# Editing a minibinder against a transposase

The target is a transposase from Pseudomonadota, or possibly one domain of it.

Target sequence: MKVTTIGIDLAKNVFQLHGVNAQGKIVLKKQLRREAMLMFFVNLPPCCIGMEACGCSHYWARKLRSLGHDVKLMAPQFVKPYVKTNKNDEADAEAICEAVMRPNMRFVPVKTEEQQSILAQGLRIKLIVN

Starting binder: DNENDPRVSVIDIVPFEADLYELTLRKGGRIIFLGLISNRRFYAVRRAARRSKRAALRVVRRIRREYWREVNQ

All structures and binding outcomes here are computed predictions, not measurements.

## Design 1

Problem: What does Glu3Asp/Ile13Ala, in the binder's opening loop and first strand, do to the starting design?

Solution: It is predicted to bind far more tightly and becomes the parent, the design that further edits build on. The start has no reliable placement on the target. Now binder Ala13 forms a backbone hydrogen bond with target Ile125, and binder Asp3 grazes target Ile128. Isoleucine has the same backbone groups as alanine, so that bond does not explain the gain, and neither edit can be credited alone.

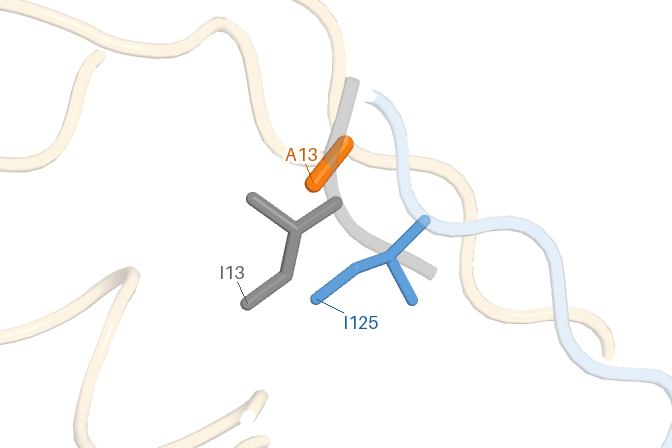
Ile13Ala beside target Ile125, with the old side chain gray, the new one orange and the target blue. In every panel, a dashed line is a polar contact in that particular model; some don't hold up in repeat predictions, and the text doesn't count them.

## Design 2

Problem: How does the parent respond to Ser9Ala/Leu20His, in its first and second strands?

Solution: Predicted binding is far weaker, and the parent stays. Binder His20 keeps leucine's contact with target Glu35 and adds hydrogen bonds to target Arg34 and Glu35, but the binder shifts. Its residue 9 pairs with target Leu127 instead of Val129, which passes to binder Arg7, while binder Ile11 and Ala13 lose their backbone bonds to target Leu127 and Ile125. This slipped pairing probably outweighs the gains, including a salt bridge from binder Asp3 to target Lys126.

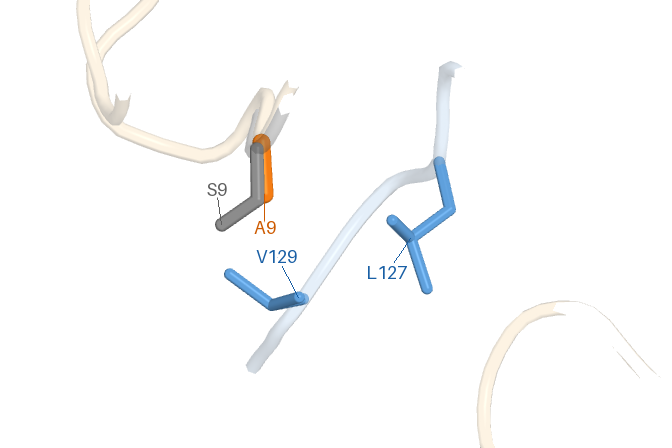
Ser9Ala near target Leu127 and Val129, with the old binder laid onto the new pose.

## Design 3

Problem: What follows from Val8Thr/Ser9Ala/Ala13Ile, in and just before the binder's first strand?

Solution: This design is expected to bind much more weakly and is dropped. In the parent, Val8 brushes the target's end, and Ser9 and Ala13 pair with the backbones of target Val129 and Ile125. The variant has no dependable binding position, and the three edits cannot be separated here.

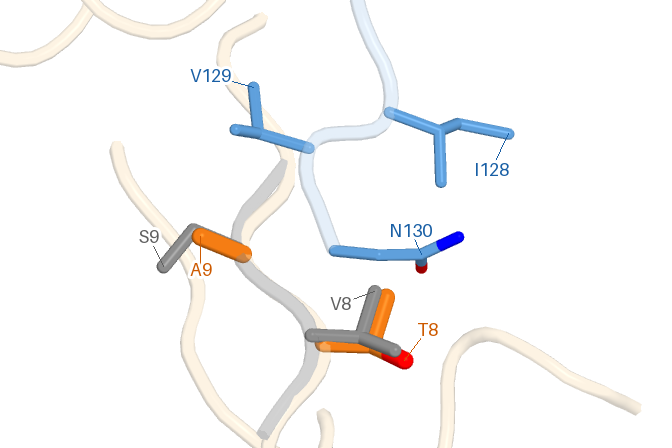
Val8Thr/Ser9Ala laid onto the parent's pose, near target Ile128, Val129 and Asn130.

## Design 4

Problem: What does the loop edit Val8Thr do by itself?

Solution: The model has it binding far more weakly, so valine stays. Threonine is similar in shape but carries a hydroxyl, and it replaces faint contacts with a hydrogen bond to target Asn130. Elsewhere, binder Leu20 comes off target Glu35, and binder Arg41 leaves the like-charged target Arg33. The lost packing may matter, but these mixed changes do not clearly explain so large a drop.

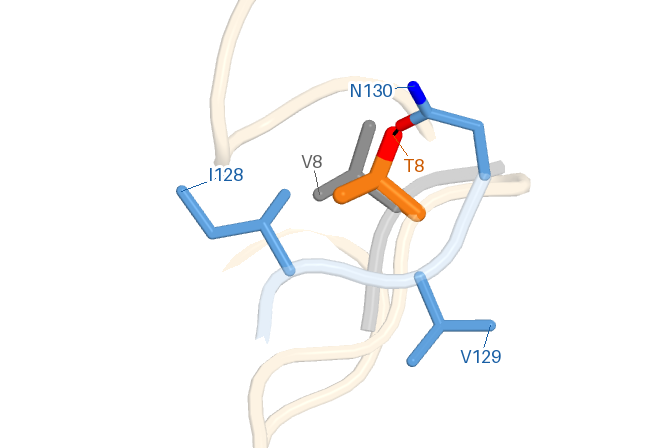
Val8Thr beside target Ile128, Val129 and Asn130.

## Design 5

Problem: Ser9Thr/Phe16Tyr adds a methyl and a hydroxyl to the binder's first strand. What is the effect?

Solution: Much weaker binding is predicted, and neither edit is kept. The parent's Ser9 bonds to the backbone of target Val129, and its Phe16 rests against target Tyr59. The variant cannot be placed with confidence. Either branching at position 9 or a more polar ring at 16 could be responsible.

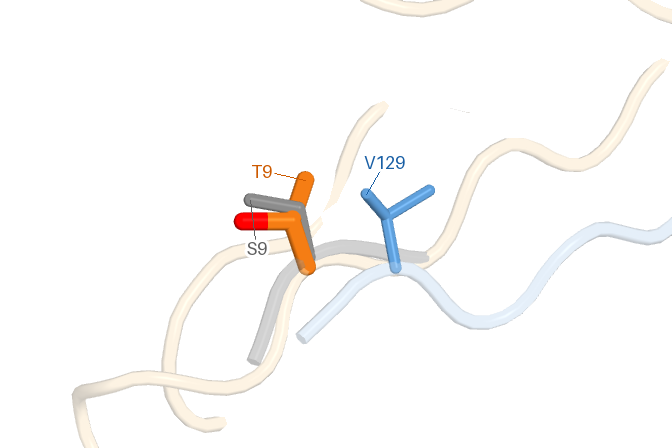
Ser9Thr laid onto the parent's pose, beside target Val129.

## Design 6

Problem: How does Arg54Tyr, in the binder's second helix, compare with the parent?

Solution: It is predicted to bind far more weakly and is set aside. Binder Arg54 lies against target Val129, whereas the tyrosine variant finds no convincing fit. A rigid ring may be unable to follow the path of arginine's long, flexible side chain.

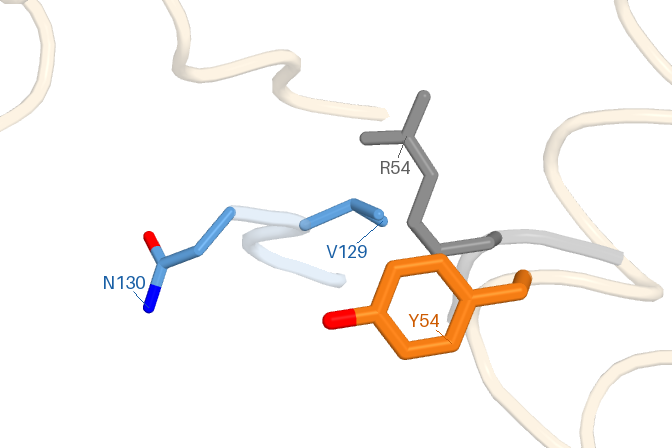
Arg54Tyr near target Val129 and Asn130.

## Design 7

Problem: What happens when Ala13Ile alone restores the starting residue in the first strand?

Solution: Computed binding weakens greatly, so alanine remains. The backbone bond from binder Ala13 to target Ile125 gives way to an uncertain complex. Since Asp3 is still present, Glu3Asp alone is not enough for the gain in design 1, and alanine matters in this sequence context.

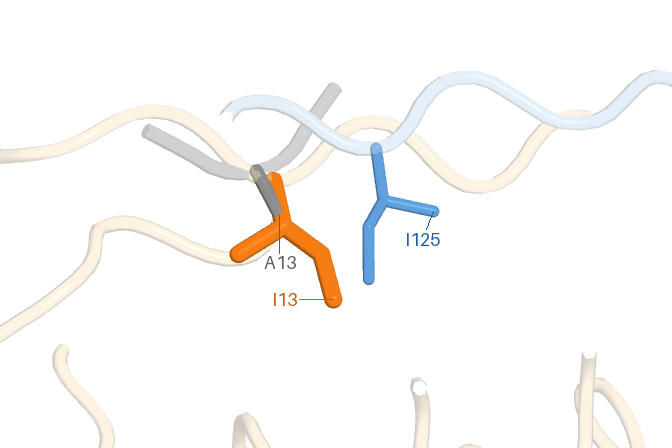
Ala13Ile beside target Ile125.

## Design 8

Problem: Leu34Ile moves a side-chain branch in the binder's third strand. How does it fare?

Solution: The design is predicted to bind more tightly and becomes the parent. Like leucine, binder Ile34 nestles against target Leu38, Lys63 and Leu67 and makes a backbone hydrogen bond with target Met39. The unchanged contacts do not explain the gain. Isoleucine may fit this largely nonpolar patch better, or its preference for strands may steady the binder.

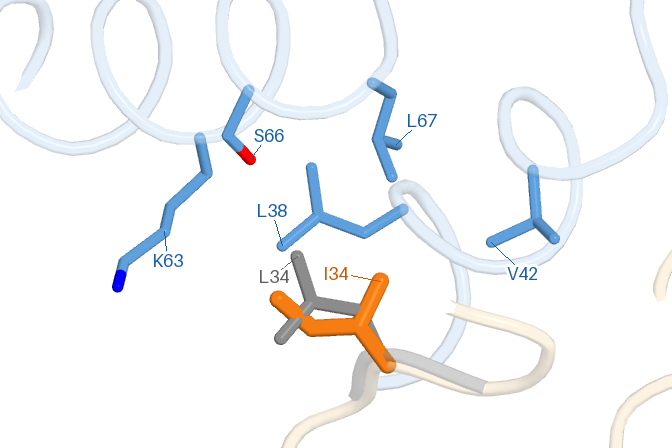
Leu34Ile among target Leu38, Val42, Lys63, Ser66 and Leu67.

## Design 9

Problem: With Ile34 in the binder, what does Ala13Ile do?

Solution: Again the prediction is far weaker binding, and the parent stands. Binder Ala13 pairs with target Ile125, but the isoleucine variant has no settled position. The edit in the third strand evidently does not make up for this one.

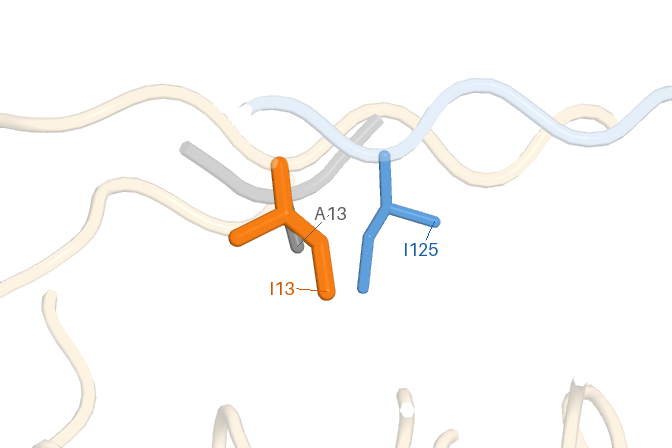
Ala13Ile next to target Ile125.

## Design 10

Problem: What is the result of removing a first-strand hydroxyl with Ser9Ala alone?

Solution: The binder is expected to hold far more weakly, so serine is retained. The parent's Ser9 pairs with target Val129, while the variant lacks a trustworthy placement. That bond uses only backbone atoms, so it does not explain the preference. Serine may help keep the strand aligned, which would fit the slip in design 2.

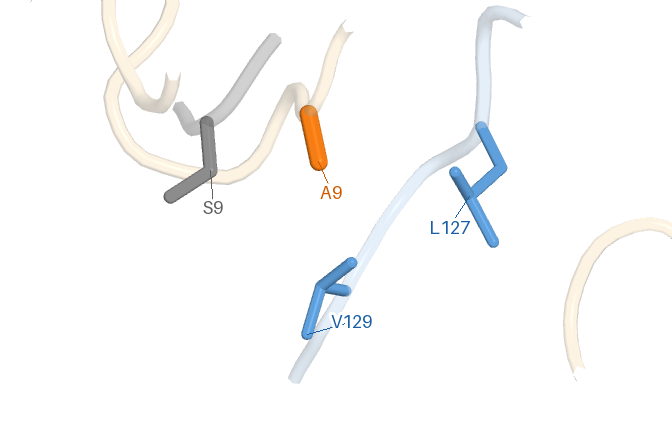
Ser9Ala near target Leu127 and Val129.

## Design 11

Problem: Asp12Ser/Ile34Thr/Glu70Lys alters the first strand, third strand and second helix. What is the combined effect?

Solution: Modelled binding is much weaker, and all three edits are discarded. In the parent, Asp12 and Glu70 form salt bridges with target Arg124 and Arg33, and Ile34 covers the patch around target Leu38. The edits remove one charge, reverse another and make a nonpolar contact more polar. Any of these could explain why no clear complex emerges.

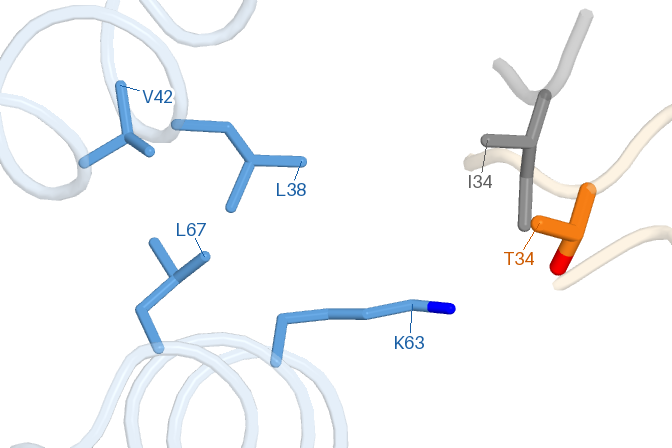
Ile34Thr among target Leu38, Val42, Lys63 and Leu67.

## Design 12

Problem: How does Leu20Arg, a new positive charge in the second strand, affect the binder?

Solution: It is predicted to bind far more weakly, leaving the parent in place. Binder Leu20 leans on target Glu35. Arginine might seem a natural partner for that acid, yet the variant has no reliable fit. Its length, or repulsion from neighbouring target Arg34, may be the reason.

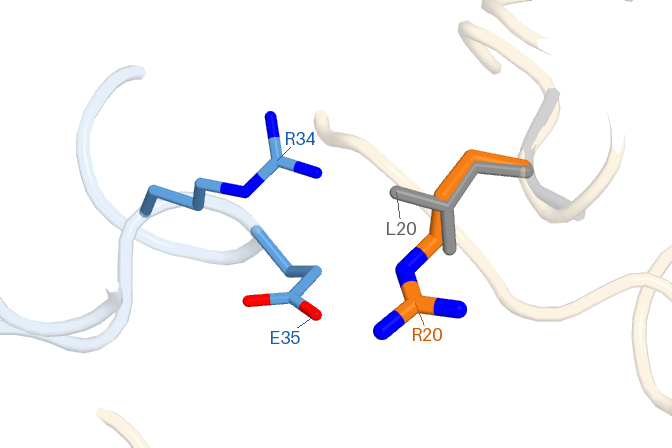
Leu20Arg laid onto the parent's pose, near target Arg34 and Glu35.

## Design 13

Problem: Asp12Glu/Val71Ala lengthens a first-strand acid and trims a second-helix side chain. What follows?

Solution: Far weaker binding is computed, and the pair is not kept. The parent's Asp12 bridges to target Arg124, and its Val71 sits among target Leu32, Ala36, Met39 and Phe40. The variant's placement is uncertain. Alanine may underfill that hydrophobic pocket, though the longer acid could also contribute.

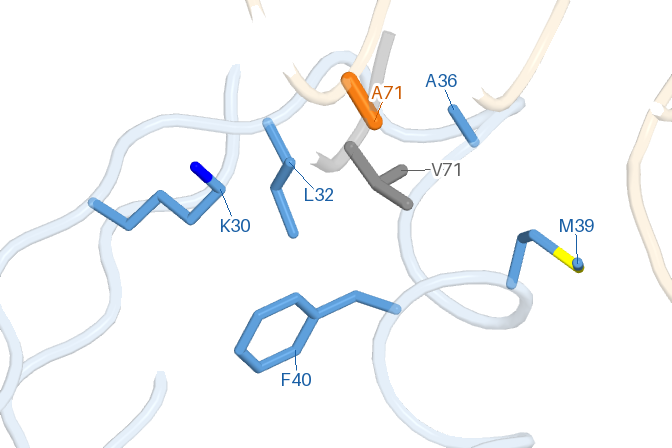
Val71Ala laid onto the parent's pose, with target Lys30, Leu32, Ala36, Met39 and Phe40.

## Design 14

Problem: What does Val8Thr/Ala13Ile/Leu20His do across the opening loop and first two strands?

Solution: Tighter binding is predicted, and all three edits pass into the new parent. Binder Thr8 hydrogen bonds to target Asn130, which valine only brushes, and binder Ile13 keeps the backbone bond to target Ile125. Binder His20 lies against target Glu35 as leucine does, while its polar ring allows an added hydrogen bond.

Val8Thr and Ala13Ile each fare badly alone in earlier parents, as does Leu20His alongside Ser9Ala. The edits therefore seem to depend on their context, and none earns the credit separately.

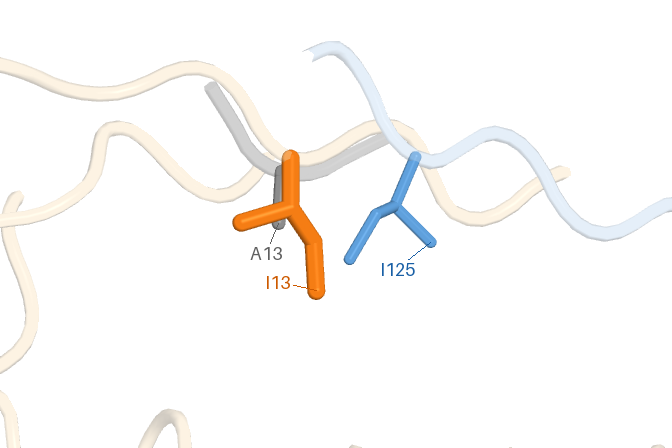
Ala13Ile with target Ile125.

## Design 15

Problem: How does Ser9Val/Glu17Asp/Ala18Arg, in the first strand and the following loop, change matters?

Solution: The design is modelled as binding much more weakly and is dropped. The parent's Ser9 pairs with target Val129, its Glu17 forms a salt bridge with target Arg34, and its Ala18 makes no lasting contact. The variant has no well-defined position. Losing serine fits earlier results, but a shorter acid or an added positive charge could also disturb the bridge.

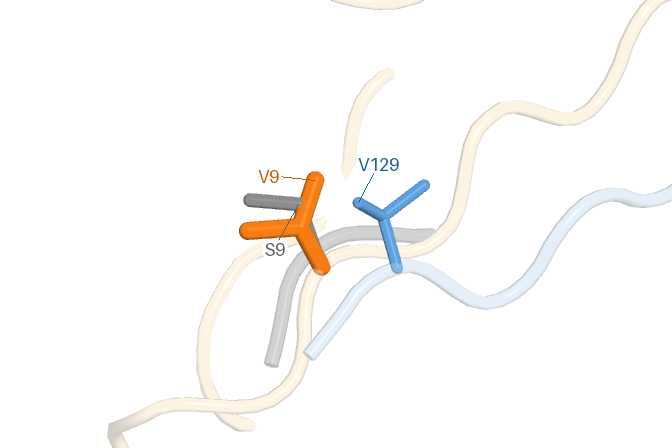
Ser9Val laid onto the parent's pose, beside target Val129.

## Design 16

Problem: What does Glu22Ser do in the binder's second strand?

Solution: It is predicted to bind more weakly, so glutamate stays. Binder Glu22 lies against target Tyr59 and Lys63, hydrogen bonding to the first and forming a salt bridge with the second. Short, uncharged serine only skims Tyr59. The backbone bond from binder Ile34 to target Met39 also disappears, suggesting that glutamate helps seat the neighbouring strand.

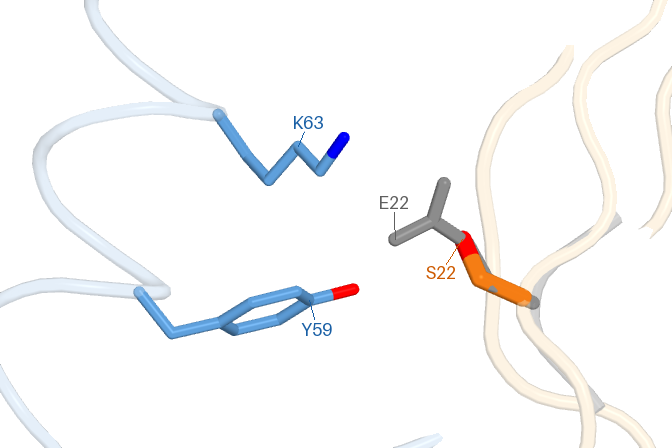
Glu22Ser near target Tyr59 and Lys63.

## Design 17

Problem: Leu36Glu/Glu70Ala adds an acid to the third strand and removes one from the second helix. What is the outcome?

Solution: Expected binding is far weaker, and the parent is unchanged. Binder Leu36 bonds to the backbone of target Glu35 and presses against that residue and target Trp60, while binder Glu70 pairs with target Arg33. No credible arrangement is found for the variant. Placing an acid beside an acid and removing a salt bridge are both plausible causes.

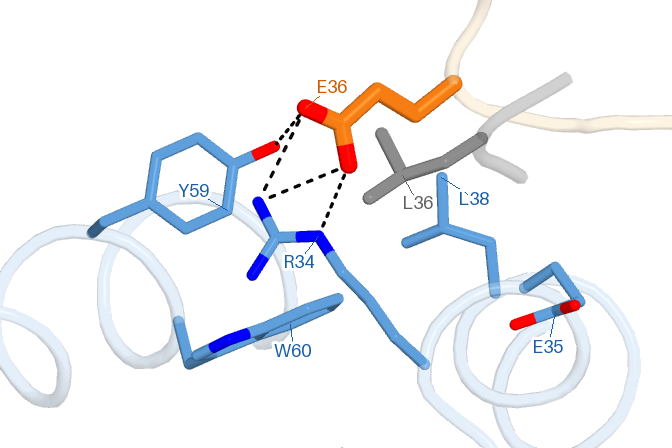
Leu36Glu among target Arg34, Glu35, Leu38, Tyr59 and Trp60.

## Design 18

Problem: How does Asp12Thr/Ile32Leu, in the first and third strands, compare with the parent?

Solution: Predicted binding is about the same, and the parent is kept. Binder residue 12 trades its salt bridge with target Arg124 for packing against target Lys126, while residue 32 still only grazes target Met39 and Val42. Other contacts rearrange: binder Ile13 gains a backbone bond to target Arg124, for example, and binder Glu22 loses its packing against target Tyr59. Gains and losses appear to cancel.

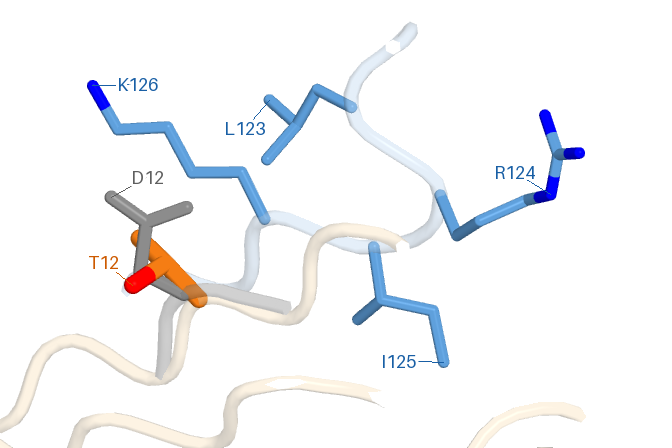
Asp12Thr beside target Leu123, Arg124, Ile125 and Lys126.

## What this target wants

The best overall is design 14, which carries Glu3Asp/Val8Thr/Leu20His/Leu34Ile. It has a confidently modelled interface and is predicted to bind far more tightly than the start.

Final binder: DNDNDPRTSVIDIVPFEADHYELTLRKGGRIIFIGLISNRRFYAVRRAARRSKRAALRVVRRIRREYWREVNQ

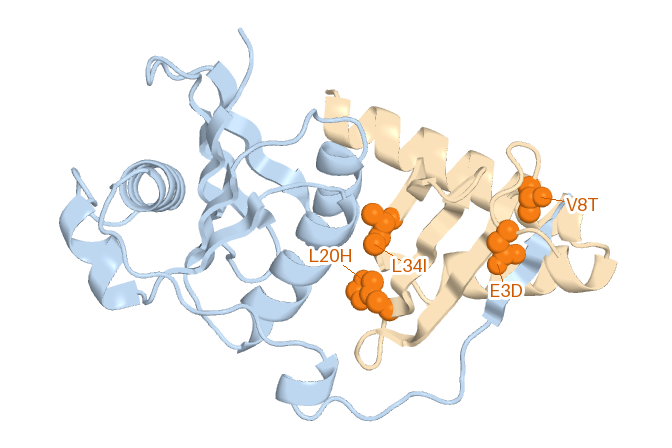
The final complex, with the target pale blue, the binder pale orange and side chains that differ from the start as orange spheres.

The predictions favor a binder strand whose residues 9, 11 and 13 pair with the backbones of target Val129, Leu127 and Ile125. Every design that replaces binder Ser9 does much worse, although only alanine is tested alone. Binder Thr8 and Ile13 are favored only in combination with His20 among the designs tried.

Against the target's helices, the predictions favor hydrophobic side chains: binder Ile34 on target Leu38 and Leu67, binder Leu36 on target Trp60, and binder Val71 near target Met39 and Phe40. Polar partners surround them, with binder Glu17, Glu22 and Glu70 meeting target Arg34, Lys63 and Arg33, and binder His20 bonding to target Glu35. Of these choices, Ile34 and Glu22 have direct support from single edits. The salt bridge from binder Asp12 appears replaceable when other contacts compensate.

In the binder, the predictions argue against arginine at 20, tyrosine at 54 and serine at 22, and less directly against shrinking the hydrophobic anchors or making them polar. They favor judging edits in combination, since an added hydrogen bond does not by itself ensure a better design.